Substitutions in an antibody Fv against a TfoX N-terminal domain-containing protein

The target is a TfoX N-terminal domain-containing protein from Archaea, and its sequence may be one domain of a longer protein.

Target sequence: MPSGANSLEKVRSVLPEITARKMMGEYLLYMDGILFGGIYDDRLLLKITKASSTMLKEYDSALPYDGGGEMILFSEPYDEELLKKVVMAMVPELRK

Starting binder, an antibody Fv with a heavy chain (HC) and a light chain (LC), each numbered sequentially: VH: QVQLVQSGAEVKKPGSSVKVSCKASGGDFSKLSISWVRQAPGQGLEWMGGIIIRYDMANYAQKFQGRVTITADESSAYMELSSLRSEDTAVYYCATRDKNSNILNFLYWGQGTLVTVSS VL: DIQMTQSPSTLSASVGDRVTITCRASQNIFKVLAWYQQKPGKAPNLLIYKASKLLTGVPSRFSGSGSGTEFTLTISSLQPDDLATYYCQQRFDEITFGQGTKVEVK

Backbone model:
């Protein structure tokens, strides 16, 4: 299902510094120019990294699309402090 | 819950094409993704590609890019492999995940279709 | 793409033995690994996902462990019904399978 602008606005309310690129009805999400995840079918999915998998412990998994690779599902309602910490920790890992 | 039933075995000559069908039942077909996995005799499993039914969007493994076409209609998915060689002799499976769970791996499989390529 | 290498290719064991099968990924796939069992003439059956999570209905003698690049499937006490070929599968980036491990019961 395509993602609505409301889903993007919810994420931007927590992470105002991100940029987004709409692609095939979904959103790719960038922090400091680094792709860290996306909004797929109105779900916030994060790339699996050492930081995200460690900080989110028993995370739920989802596919961005059924041909894609596994990602971490970050469920609503968003823990604002946790989401900020996780994304900020992921960026240095993904830059390299 | 989802059942996948494939078309019957085929014998083909080198250079020809084969089209294998996979009929889905017991669920909402439009919300499925169907993957194709083959297995040559005595060999392992090899993912060929898949299709996201809702978007009519196919993805292919690099090895098969250019030779495989995956399509769907209202209740079935199809895999067509062209320019057949003897190495393409294999059992071809369709498979899908359980869309209603957090399990992202292939839970439901068709019975397999043997395709034999011989002169 | 990510290469998955299993060892051993074939193993023989007696009923009651502890059996361990190894799967190695060419790059870090974290815990994005599944194990399948395939009996002769049948489609594969999913046993384990996310490296260690047992599918409902799979006997508790099966377990999985590992992360990163090294993973194991263990059968704590081999039974005659476990005669099969076992495959690991990664889904971290596209989908690739290991080449398989055939388990024979002596």
């Amino acid at each position: 299902m395509p993602s609505g602008a409301n889903s993007l606005e919810k994420v931007r309310s927590v992470l105002p510094e991100i940029t987004a690129r709409k692609m095939m009805g979904e959103y790719l999400l960038y922090m400091d120019g680094i792709l860290f995840g996306g909004i797929y079918d109105d779900r916030l999915l994060l790339k699996i990294t050492k930081a995200s998998s460690t900080m989110l412990k028993e995370y739920d998994s989802a596919l961005p699309y059924d041909g894609g690779g596994e990602m971490i599902l970050f469920s609503e309602p968003y823990d604002e402090e946790l989401l900020k910490k996780v994304v900020m920790a992921m960026v240095p890992e993904l830059r390299k | 819950q989802v059942q996948l039933v494939q078309s019957g075995a085929e014998v083909k000559k080198p250079g020809s094409s084969v089209k294998v069908s996979c009929k889905a039942s017991g669920g909402d077909f439009s919300k499925l993704s169907i993957s194709w996995v083959r297995q040559a005799p005595g060999q392992g499993l090899e993912w060929m590609g898949g299709i996201i039914i809702r978007y009519d969007m196919a993805n292919y493994a690099q090895k098969f890019q250019g030779r495989v076409t995956i399509t769907a209609d209202e209740s079935s998915a199809y895999m067509e492999l062209s320019s057949l060689r003897s190495e393409d002799t294999a059992v071809y499976y369709c498979a899908t995940r359980d869309k209603n769970s957090n399990i992202l791996n292939f839970l439901y499989w068709g019975q397999g279709t043997l395709v034999t390529v011989s002169s | 793409d990510i290469q998955m290498t299993q060892s051993p290719s074939t193993l023989s064991a007696s009923v009651g033995d502890r059996v361990t099968i190894t799967c190695r990924a060419s790059q870090n796939i974290f815990k994005v690994l599944a194990w399948y069992q395939q009996k002769p003439g049948k489609a594969p059956n999913l046993l384990i996902y996310k490296a260690s999570k047992l599918l409902t209905g799979v006997p508790s003698r099966f377990s999985g462990s590992g992360s990163g690049t090294e993973f194991t499937l263990t059968i704590s006490s081999l039974q005659p019904d476990d005669l099969a070929t076992y495959y690991c599968q990664q889904r971290f980036d596209e989908i690739t399978f290991g080449q398989g491990t055939k388990v024979e019961v002596k």

Every structure and every binding effect described here comes from computation; none has been measured in a laboratory.

Step 1. The substitutions are HC Tyr55→Ser / LC Arg91→Gln, and together they are predicted to stabilize the complex, so both enter the current lead. Tyr55, in CDR-H2, packs against target Met1 and hydrogen-bonds to its backbone; Ser55 has no steady contact. In CDR-L3, Arg91 packs on target Leu63 and its side chain bonds to the backbone of Asp66 and Gly68. Gln91 gives up those two bonds but keeps Leu63 and the backbone-to-backbone bond with Glu70. Nearby, HC Asn59 gains a bond to the Asp66 backbone, while HC Ser33 loses its bond to Asp66. The Met1 contact is probably dispensable, though the pair cannot be separated.

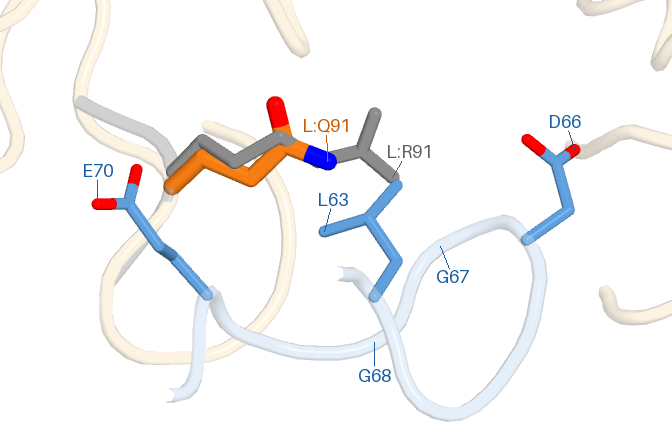
Close-up of LC Arg91→Gln with target Leu63, Asp66, Gly67, Gly68 and Glu70; the old side chain is gray, the new one orange and the target's residues blue. In every panel, a dashed line is a polar contact in that particular model; the text counts only contacts that most of the models share.

Step 2. Next come HC Gly50→Arg / Ile52→Leu / Asn59→Asp with LC Phe30→Ile. The combination is computed to be strongly unfavorable, and the current lead stays. In the lead, Gly50 just grazes target Asp66, Ile52 packs on Tyr65 and Asp66, and the Asn59 side chain bonds to the Asp66 backbone. LC Phe30, in CDR-L1, covers Ile48, Thr49 and Lys50. The variant has no reliable modelled placement, so its new contacts cannot be read. One possible factor is the bulk that Arg brings to a position occupied by Gly.

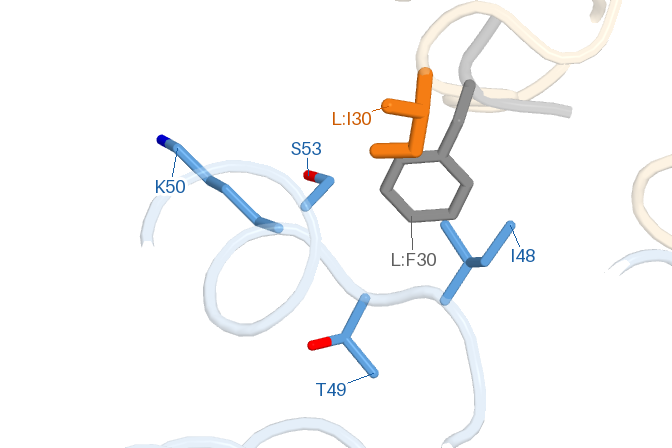
Close-up of LC Phe30→Ile with target Ile48, Thr49, Lys50 and Ser53.

Step 3. HC Gly50→Arg returns, now paired with LC Val32→Trp. This pair too is predicted to destabilize the complex by a large margin, and the lead is unchanged. Gly50 lies beside target Asp66, while Val32, in CDR-L1, packs on Glu70. Again the model cannot place the variant with confidence, which leaves the new contacts unknown. Both substitutions add much bulk, so crowding is a reasonable inference, but the result does not say which one matters more.

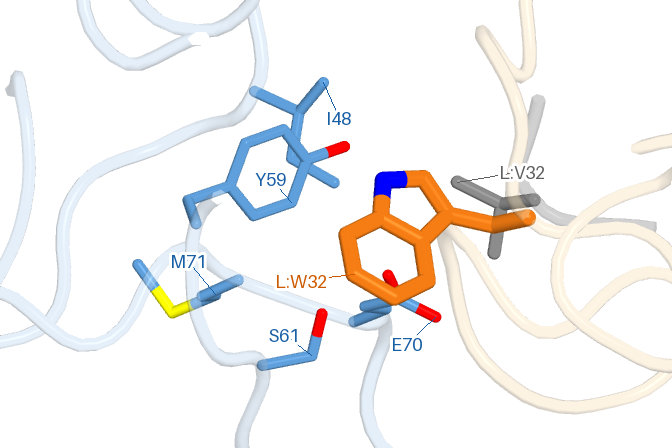
Close-up of LC Val32→Trp, the variant laid onto the earlier design's pose, with target Ile48, Tyr59, Ser61, Glu70 and Met71.

Step 4. HC Leu104→Phe / LC Val32→Asn is computed to be unfavorable, and neither substitution is kept. Phe104, in CDR-H3, still packs on the same target residues as Leu104: Ser61, Ala62, Leu63 and Glu70. Asn32 exchanges packing on Glu70 for a hydrogen bond to the Ile48 backbone. The rest of the light chain shifts as well. Phe30 leaves Ile48 for Glu93 and Leu94, and Lys50 loses its bonds to Ser61 and the Tyr59 backbone while forming a salt bridge with Glu70. The new polar contacts probably do not repay those that are lost.

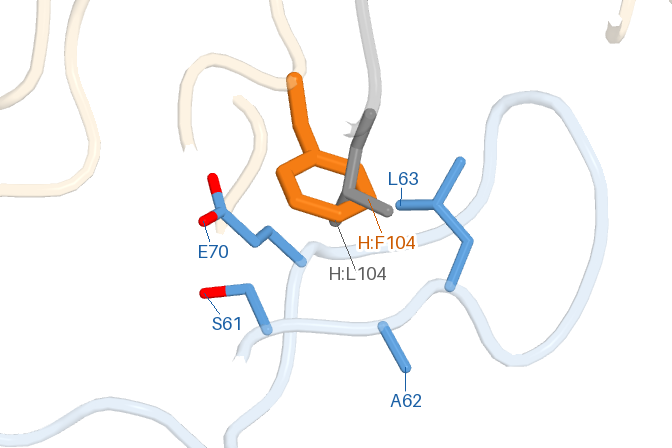
Close-up of HC Leu104→Phe with target Ser61, Ala62, Leu63 and Glu70.

Step 5. Three substitutions are made here, HC Asn102→Arg / Leu104→Gln and LC Phe92→Tyr. As a set they are predicted to stabilize the complex, and all three join the current lead. Asn102 packs on target Asp60 and bonds to the Ser61 backbone, whereas Arg102 only grazes Asp60. Gln104 keeps all the packing of Leu104 and adds its own bond to the Ser61 backbone. In CDR-L3, Tyr92 turns a faint touch into packing on Ile48 and a bond to that residue's backbone. A likely reason for the gain is that the polar Gln and Tyr side chains add hydrogen bonds without giving up packing.

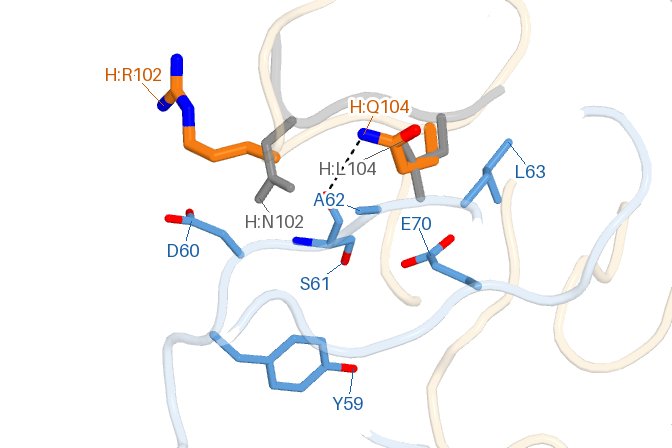
Close-up of HC Leu104→Gln and Asn102→Arg with target Tyr59, Asp60, Ser61, Ala62, Leu63 and Glu70.

Step 6. LC Phe30→Ser / Lys53→Asn is computed to be highly unfavorable, so the lead stands. Phe30 packs on target Ile48, Thr49 and Lys50; Ser30 makes only slight contact with Ile48 and Ser53. Lys53, in CDR-L2, forms a salt bridge with Glu58, and Asn53 has no steady contact at all. HC Arg102 gains a bond to the Glu58 backbone and LC Ile95 packs on Gly67, but these do not rescue the prediction. Ser is probably too small to cover the surface that Phe covers, and neutral Asn cannot form the salt bridge.

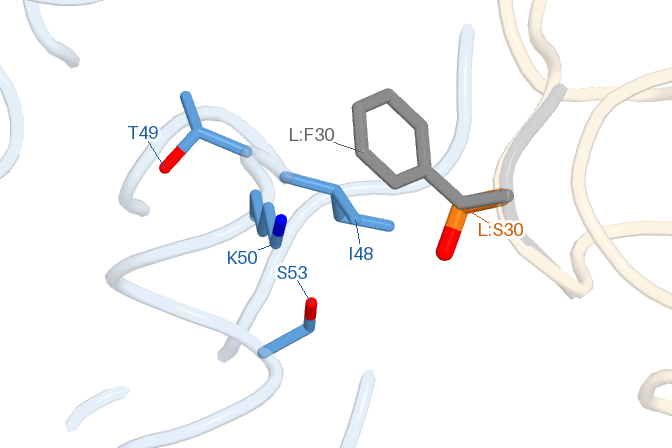
Close-up of LC Phe30→Ser with target Ile48, Thr49, Lys50 and Ser53.

Step 7. With LC Tyr92→Ile / Ile95→Leu, the complex is predicted to be destabilized, and the lead is kept. Ile92 still packs on target Ile48 but no longer bonds to its backbone. At position 95, a slight touch on Gly67 disappears. An aromatic side chain may simply suit position 92 better than an aliphatic one, though the accompanying change at 95 leaves some doubt.

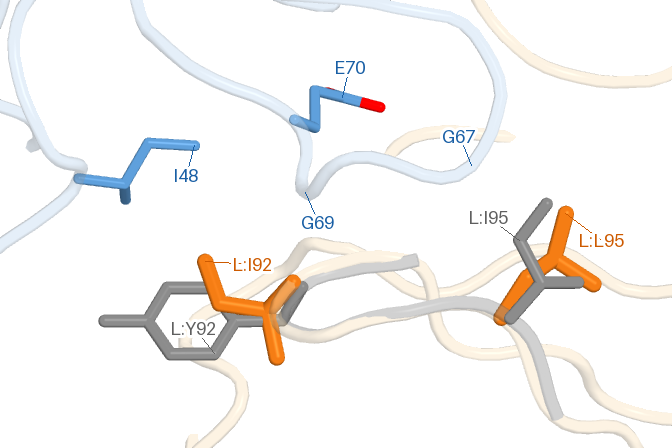
Close-up of LC Tyr92→Ile and Ile95→Leu with target Ile48, Gly67, Gly69 and Glu70.

Step 8. HC Ile51→Arg is combined with LC Phe30→Glu / Lys50→Gln / Asp93→Tyr, a set computed to be unfavorable and not carried forward. The backbone of Ile51 bonds to target Asp66; at Arg51 that bond is gone, as is the one from HC Ser35. Glu30 retains packing on Ile48 and Thr49 but not Lys50. Gln50 gives up Tyr59 and Ser61 for a single bond to Glu70, while Tyr93 touches Gly69 as faintly as Asp93 did. A new salt bridge between HC Lys99 and target Asp41 probably cannot offset so many lost polar contacts.

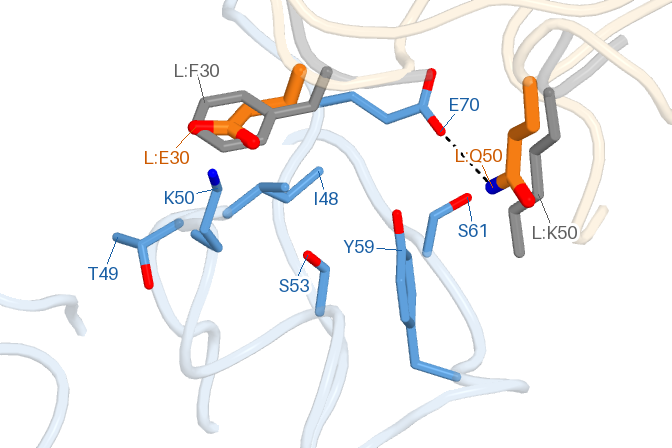
Close-up of LC Phe30→Glu and Lys50→Gln with target Ile48, Thr49, Lys50, Ser53, Tyr59, Ser61 and Glu70.

Step 9. Four heavy-chain substitutions, Ile52→Asp / Arg97→Glu / Ser101→Thr / Gln104→Leu, are together predicted to destabilize the complex severely. The lead does not change. In it, Ile52 packs on target Tyr65, and Arg97 packs on Leu63 and forms a salt bridge with Asp66. Ser101 and target Ser61 share a backbone-to-backbone bond, and Gln104 bonds to the Ser61 backbone. No trustworthy pose exists for the variant. Glu97 would place a negative charge where Arg97 meets the negative Asp66, so repulsion is a plausible contributor.

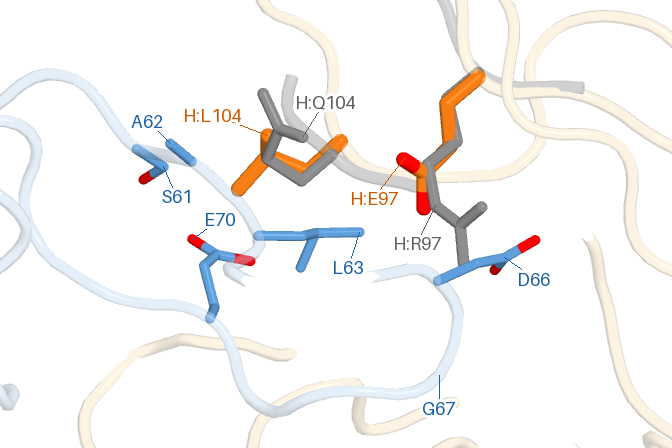
Close-up of HC Gln104→Leu and Arg97→Glu, the variant laid onto the earlier design's pose, with target Ser61, Ala62, Leu63, Asp66, Gly67 and Glu70.

Step 10. HC Ser35→Thr / Arg54→Leu with LC Tyr92→Arg is computed to be very unfavorable, and the current lead remains. Ser35, in CDR-H1, hydrogen-bonds to target Asp66, but Thr35 only brushes it. Leu54 gains packing on Met1, where Arg54 had no steady contact. Arg92 keeps the bond to the Ile48 backbone yet loses the packing on Ile48. The new contact at Met1 apparently counts for less than what is lost at Asp66 and Ile48.

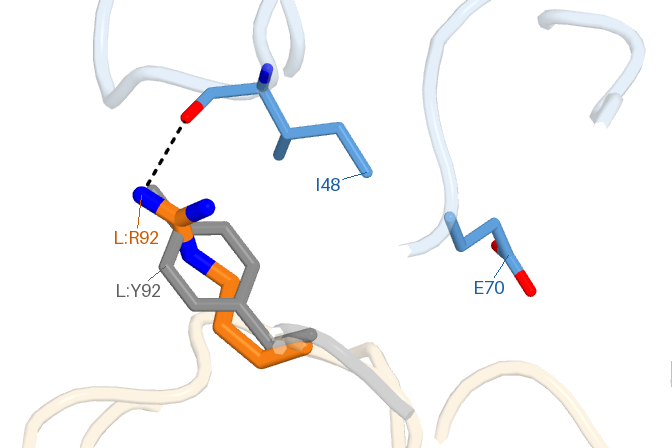
Close-up of LC Tyr92→Arg with target Ile48 and Glu70.

Step 11. HC Asn59→Ile / LC Glu94→Tyr is predicted to destabilize the complex greatly, so neither is retained. Asn59 bonds to the backbone of target Asp66; Ile59 packs on Tyr65 instead. Other Asp66 contacts vanish too, namely the bond from HC Ser35 and the one from the backbone of HC Ile51, and HC Trp47 no longer packs on Gly67. Tyr94 touches Gly67 and Gly69 as lightly as Glu94 does. Nonpolar Ile cannot make the hydrogen bond of Asn, which probably explains part of the loss.

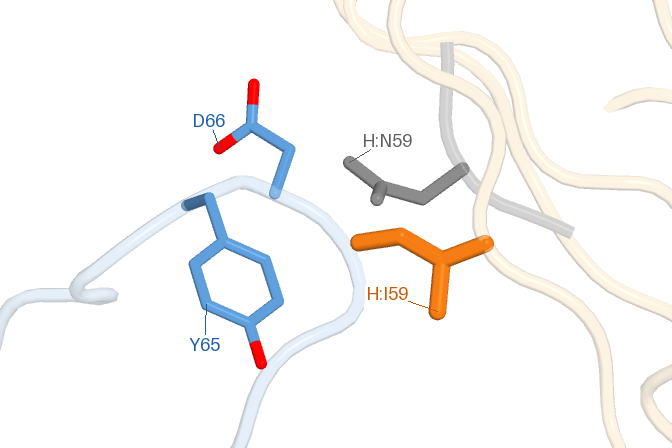
Close-up of HC Asn59→Ile with target Tyr65 and Asp66.

Step 12. The heavy-chain pair Asn59→Arg / Arg97→Ser is computed to be strongly unfavorable, leaving the lead as it was. Arg59 packs on target Tyr65 and Asp66 but lacks the bond that Asn59 makes to the Asp66 backbone. Ser97 has no steady contact, so both the packing on Leu63 and the salt bridge with Asp66 are lost. HC Arg102 now packs on Asp60 and LC Gln91 on Glu70, evidently without compensating. Ser is short and uncharged, and so is a poor stand-in for Arg97.

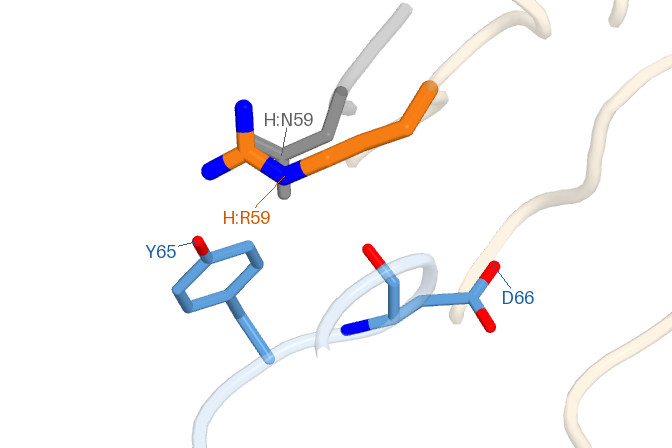
Close-up of HC Asn59→Arg with target Tyr65 and Asp66.

Step 13. The substitutions are HC Ile51→Val / Ile52→Tyr / Arg54→Ser and LC Tyr92→Phe. Together they are predicted to stabilize the complex, and all four are carried forward. Val51 preserves the backbone bond to target Asp66. Tyr52 still packs on Tyr65, and it adds packing on Asp66 and a bond to that residue's backbone. Ser54 lightly touches Met1. Phe92 loses the bond to the Ile48 backbone and keeps only faint contacts, while LC Gln91 gains packing on Glu70. Tyr52, both aromatic and polar, is the likeliest source of the gain, but no variant isolates it.

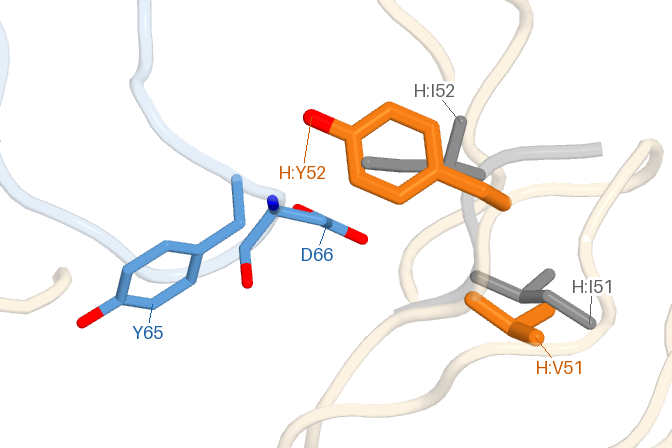
Close-up of HC Ile52→Tyr and Ile51→Val with target Tyr65 and Asp66.

Step 14. HC Tyr52→Phe / LC Glu94→Arg is computed to be unfavorable, and the lead holds. Phe52 packs on target Leu63, Tyr65 and Asp66 but has no hydroxyl, so the bond to the Asp66 backbone disappears. Arg94 just grazes Gly67. HC Ser33 also stops packing on Asp66, and LC Gln91 on Leu63 and Glu70. The missing hydroxyl probably matters, although Arg94 may share the blame.

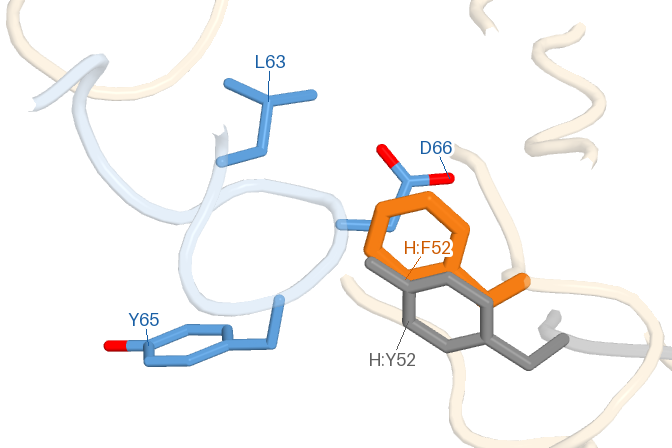
Close-up of HC Tyr52→Phe with target Leu63, Tyr65 and Asp66.

Step 15. HC Ser30→Leu / Asn105→Arg with LC Gln91→Tyr is predicted to be heavily destabilizing, and the lead is retained. Ser30 has no steady contact in the lead, and Asn105 only skims target Glu70. Gln91 is more engaged, packing on Leu63 and Glu70 and sharing a backbone-to-backbone bond with Glu70. The variant's pose is too uncertain to interpret. The bulky ring of Tyr91 may fit poorly where Gln sits, but this remains a guess.

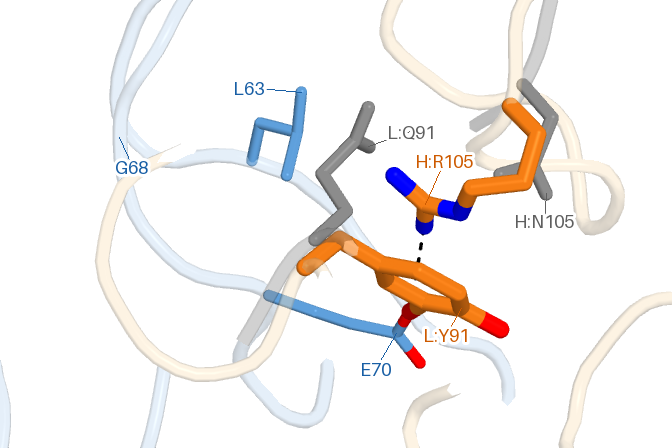
Close-up of LC Gln91→Tyr and HC Asn105→Arg with target Leu63, Gly68 and Glu70.

Step 16. HC Lys31→Arg / Tyr52→Val / Arg97→Tyr is computed to be unfavorable, and none of the three is adopted. Lys31 forms a salt bridge with target Asp41; Arg31, despite its equal charge, has no steady contact. Val52 only brushes Asp66, losing the packing on Tyr65 and the backbone bond. Tyr97 keeps Leu63 and replaces the salt bridge to Asp66 with a hydrogen bond. HC Ser33 and Ser35 also lose their contacts with Asp66. Small, nonpolar Val probably cannot do the work of Tyr52.

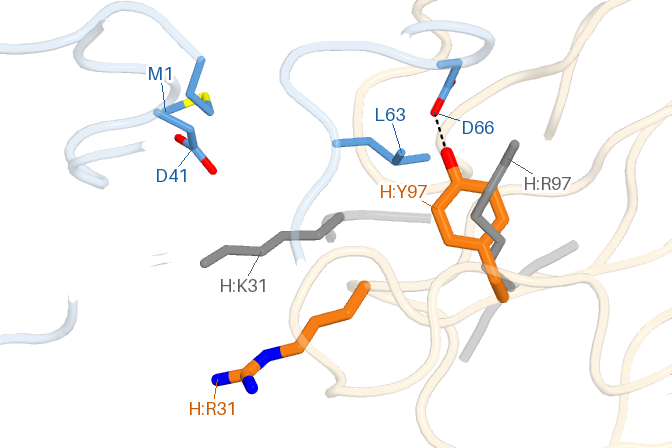
Close-up of HC Arg97→Tyr and Lys31→Arg with target Met1, Asp41, Leu63 and Asp66.

Step 17. HC Gly50→Asp / Ser101→Ala with LC Glu94→Asp is predicted to destabilize the complex by a wide margin, and the lead stays in place. All three original residues make only slight contacts: Gly50 with target Asp66, Ser101 with Ser61, and Glu94 with Gly67 and Gly69. The variant lacks a dependable pose, so the contacts do not explain the size of the loss. Asp50 might repel Asp66, yet Arg50 also appears in strongly unfavorable sets, so any side chain there may be too large.

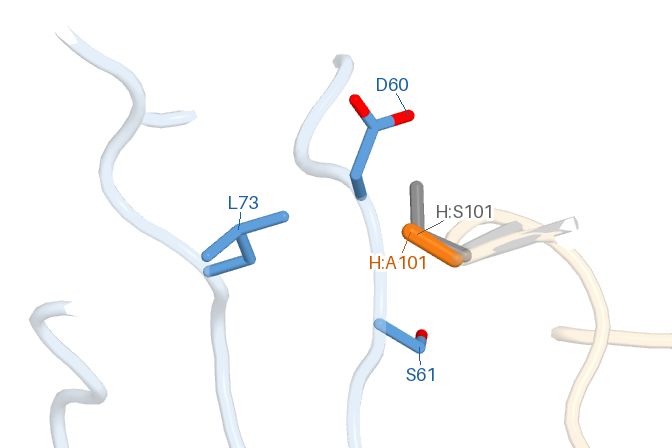
Close-up of HC Ser101→Ala with target Asp60, Ser61 and Leu73.

The best design overall is the lead from step 13, computed to be far more favorable than the starting binder.

Best design: VH: QVQLVQSGAEVKKPGSSVKVSCKASGGDFSKLSISWVRQAPGQGLEWMGGVYISSDMANYAQKFQGRVTITADESSAYMELSSLRSEDTAVYYCATRDKNSRIQNFLYWGQGTLVTVSS VL: DIQMTQSPSTLSASVGDRVTITCRASQNIFKVLAWYQQKPGKAPNLLIYKASKLLTGVPSRFSGSGSGTEFTLTISSLQPDDLATYYCQQQFDEITFGQGTKVEVK

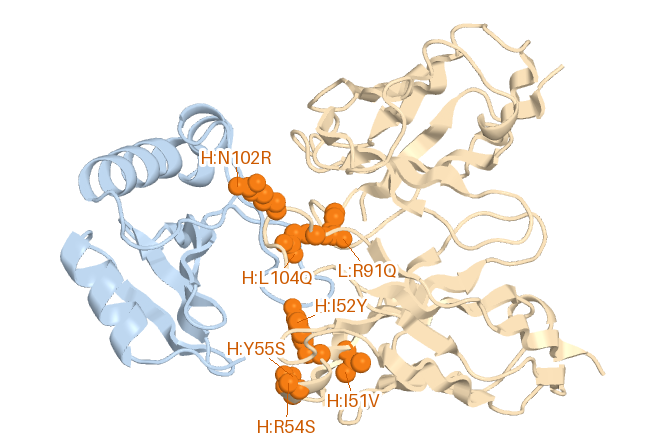
The whole final complex, with the target pale blue, the binder pale orange and the side chains that differ from the start shown as orange spheres.

What does this target want from a binder? The predictions favor a heavy chain centered on target Asp66. Arg97 supplies positive charge, Ser35 and Asn59 supply small polar groups, and Tyr52 combines an aromatic ring with a hydrogen bond. Every set that replaces one of these four in a lead is predicted to be worse. Gly50 is best left without a side chain. Gln104 suits the stretch from Ser61 to Glu70, where it packs and also bonds to the Ser61 backbone.

On the light chain, the predictions favor Phe30 over Ile48 to Lys50, compact nonpolar Val32 against Glu70, and Lys50 and Lys53 near Tyr59 and Glu58. Position 92 appears to prefer an aromatic residue, and Gln91 looks better than Tyr. Contacts with Met1 from HC positions 54 and 55 seem to matter little.

The things to avoid are negative charge facing Asp66, bulk at HC Gly50, and loss of the Phe30 ring. Because substitutions were always tested in groups, these are expected tendencies, not proven single-residue effects.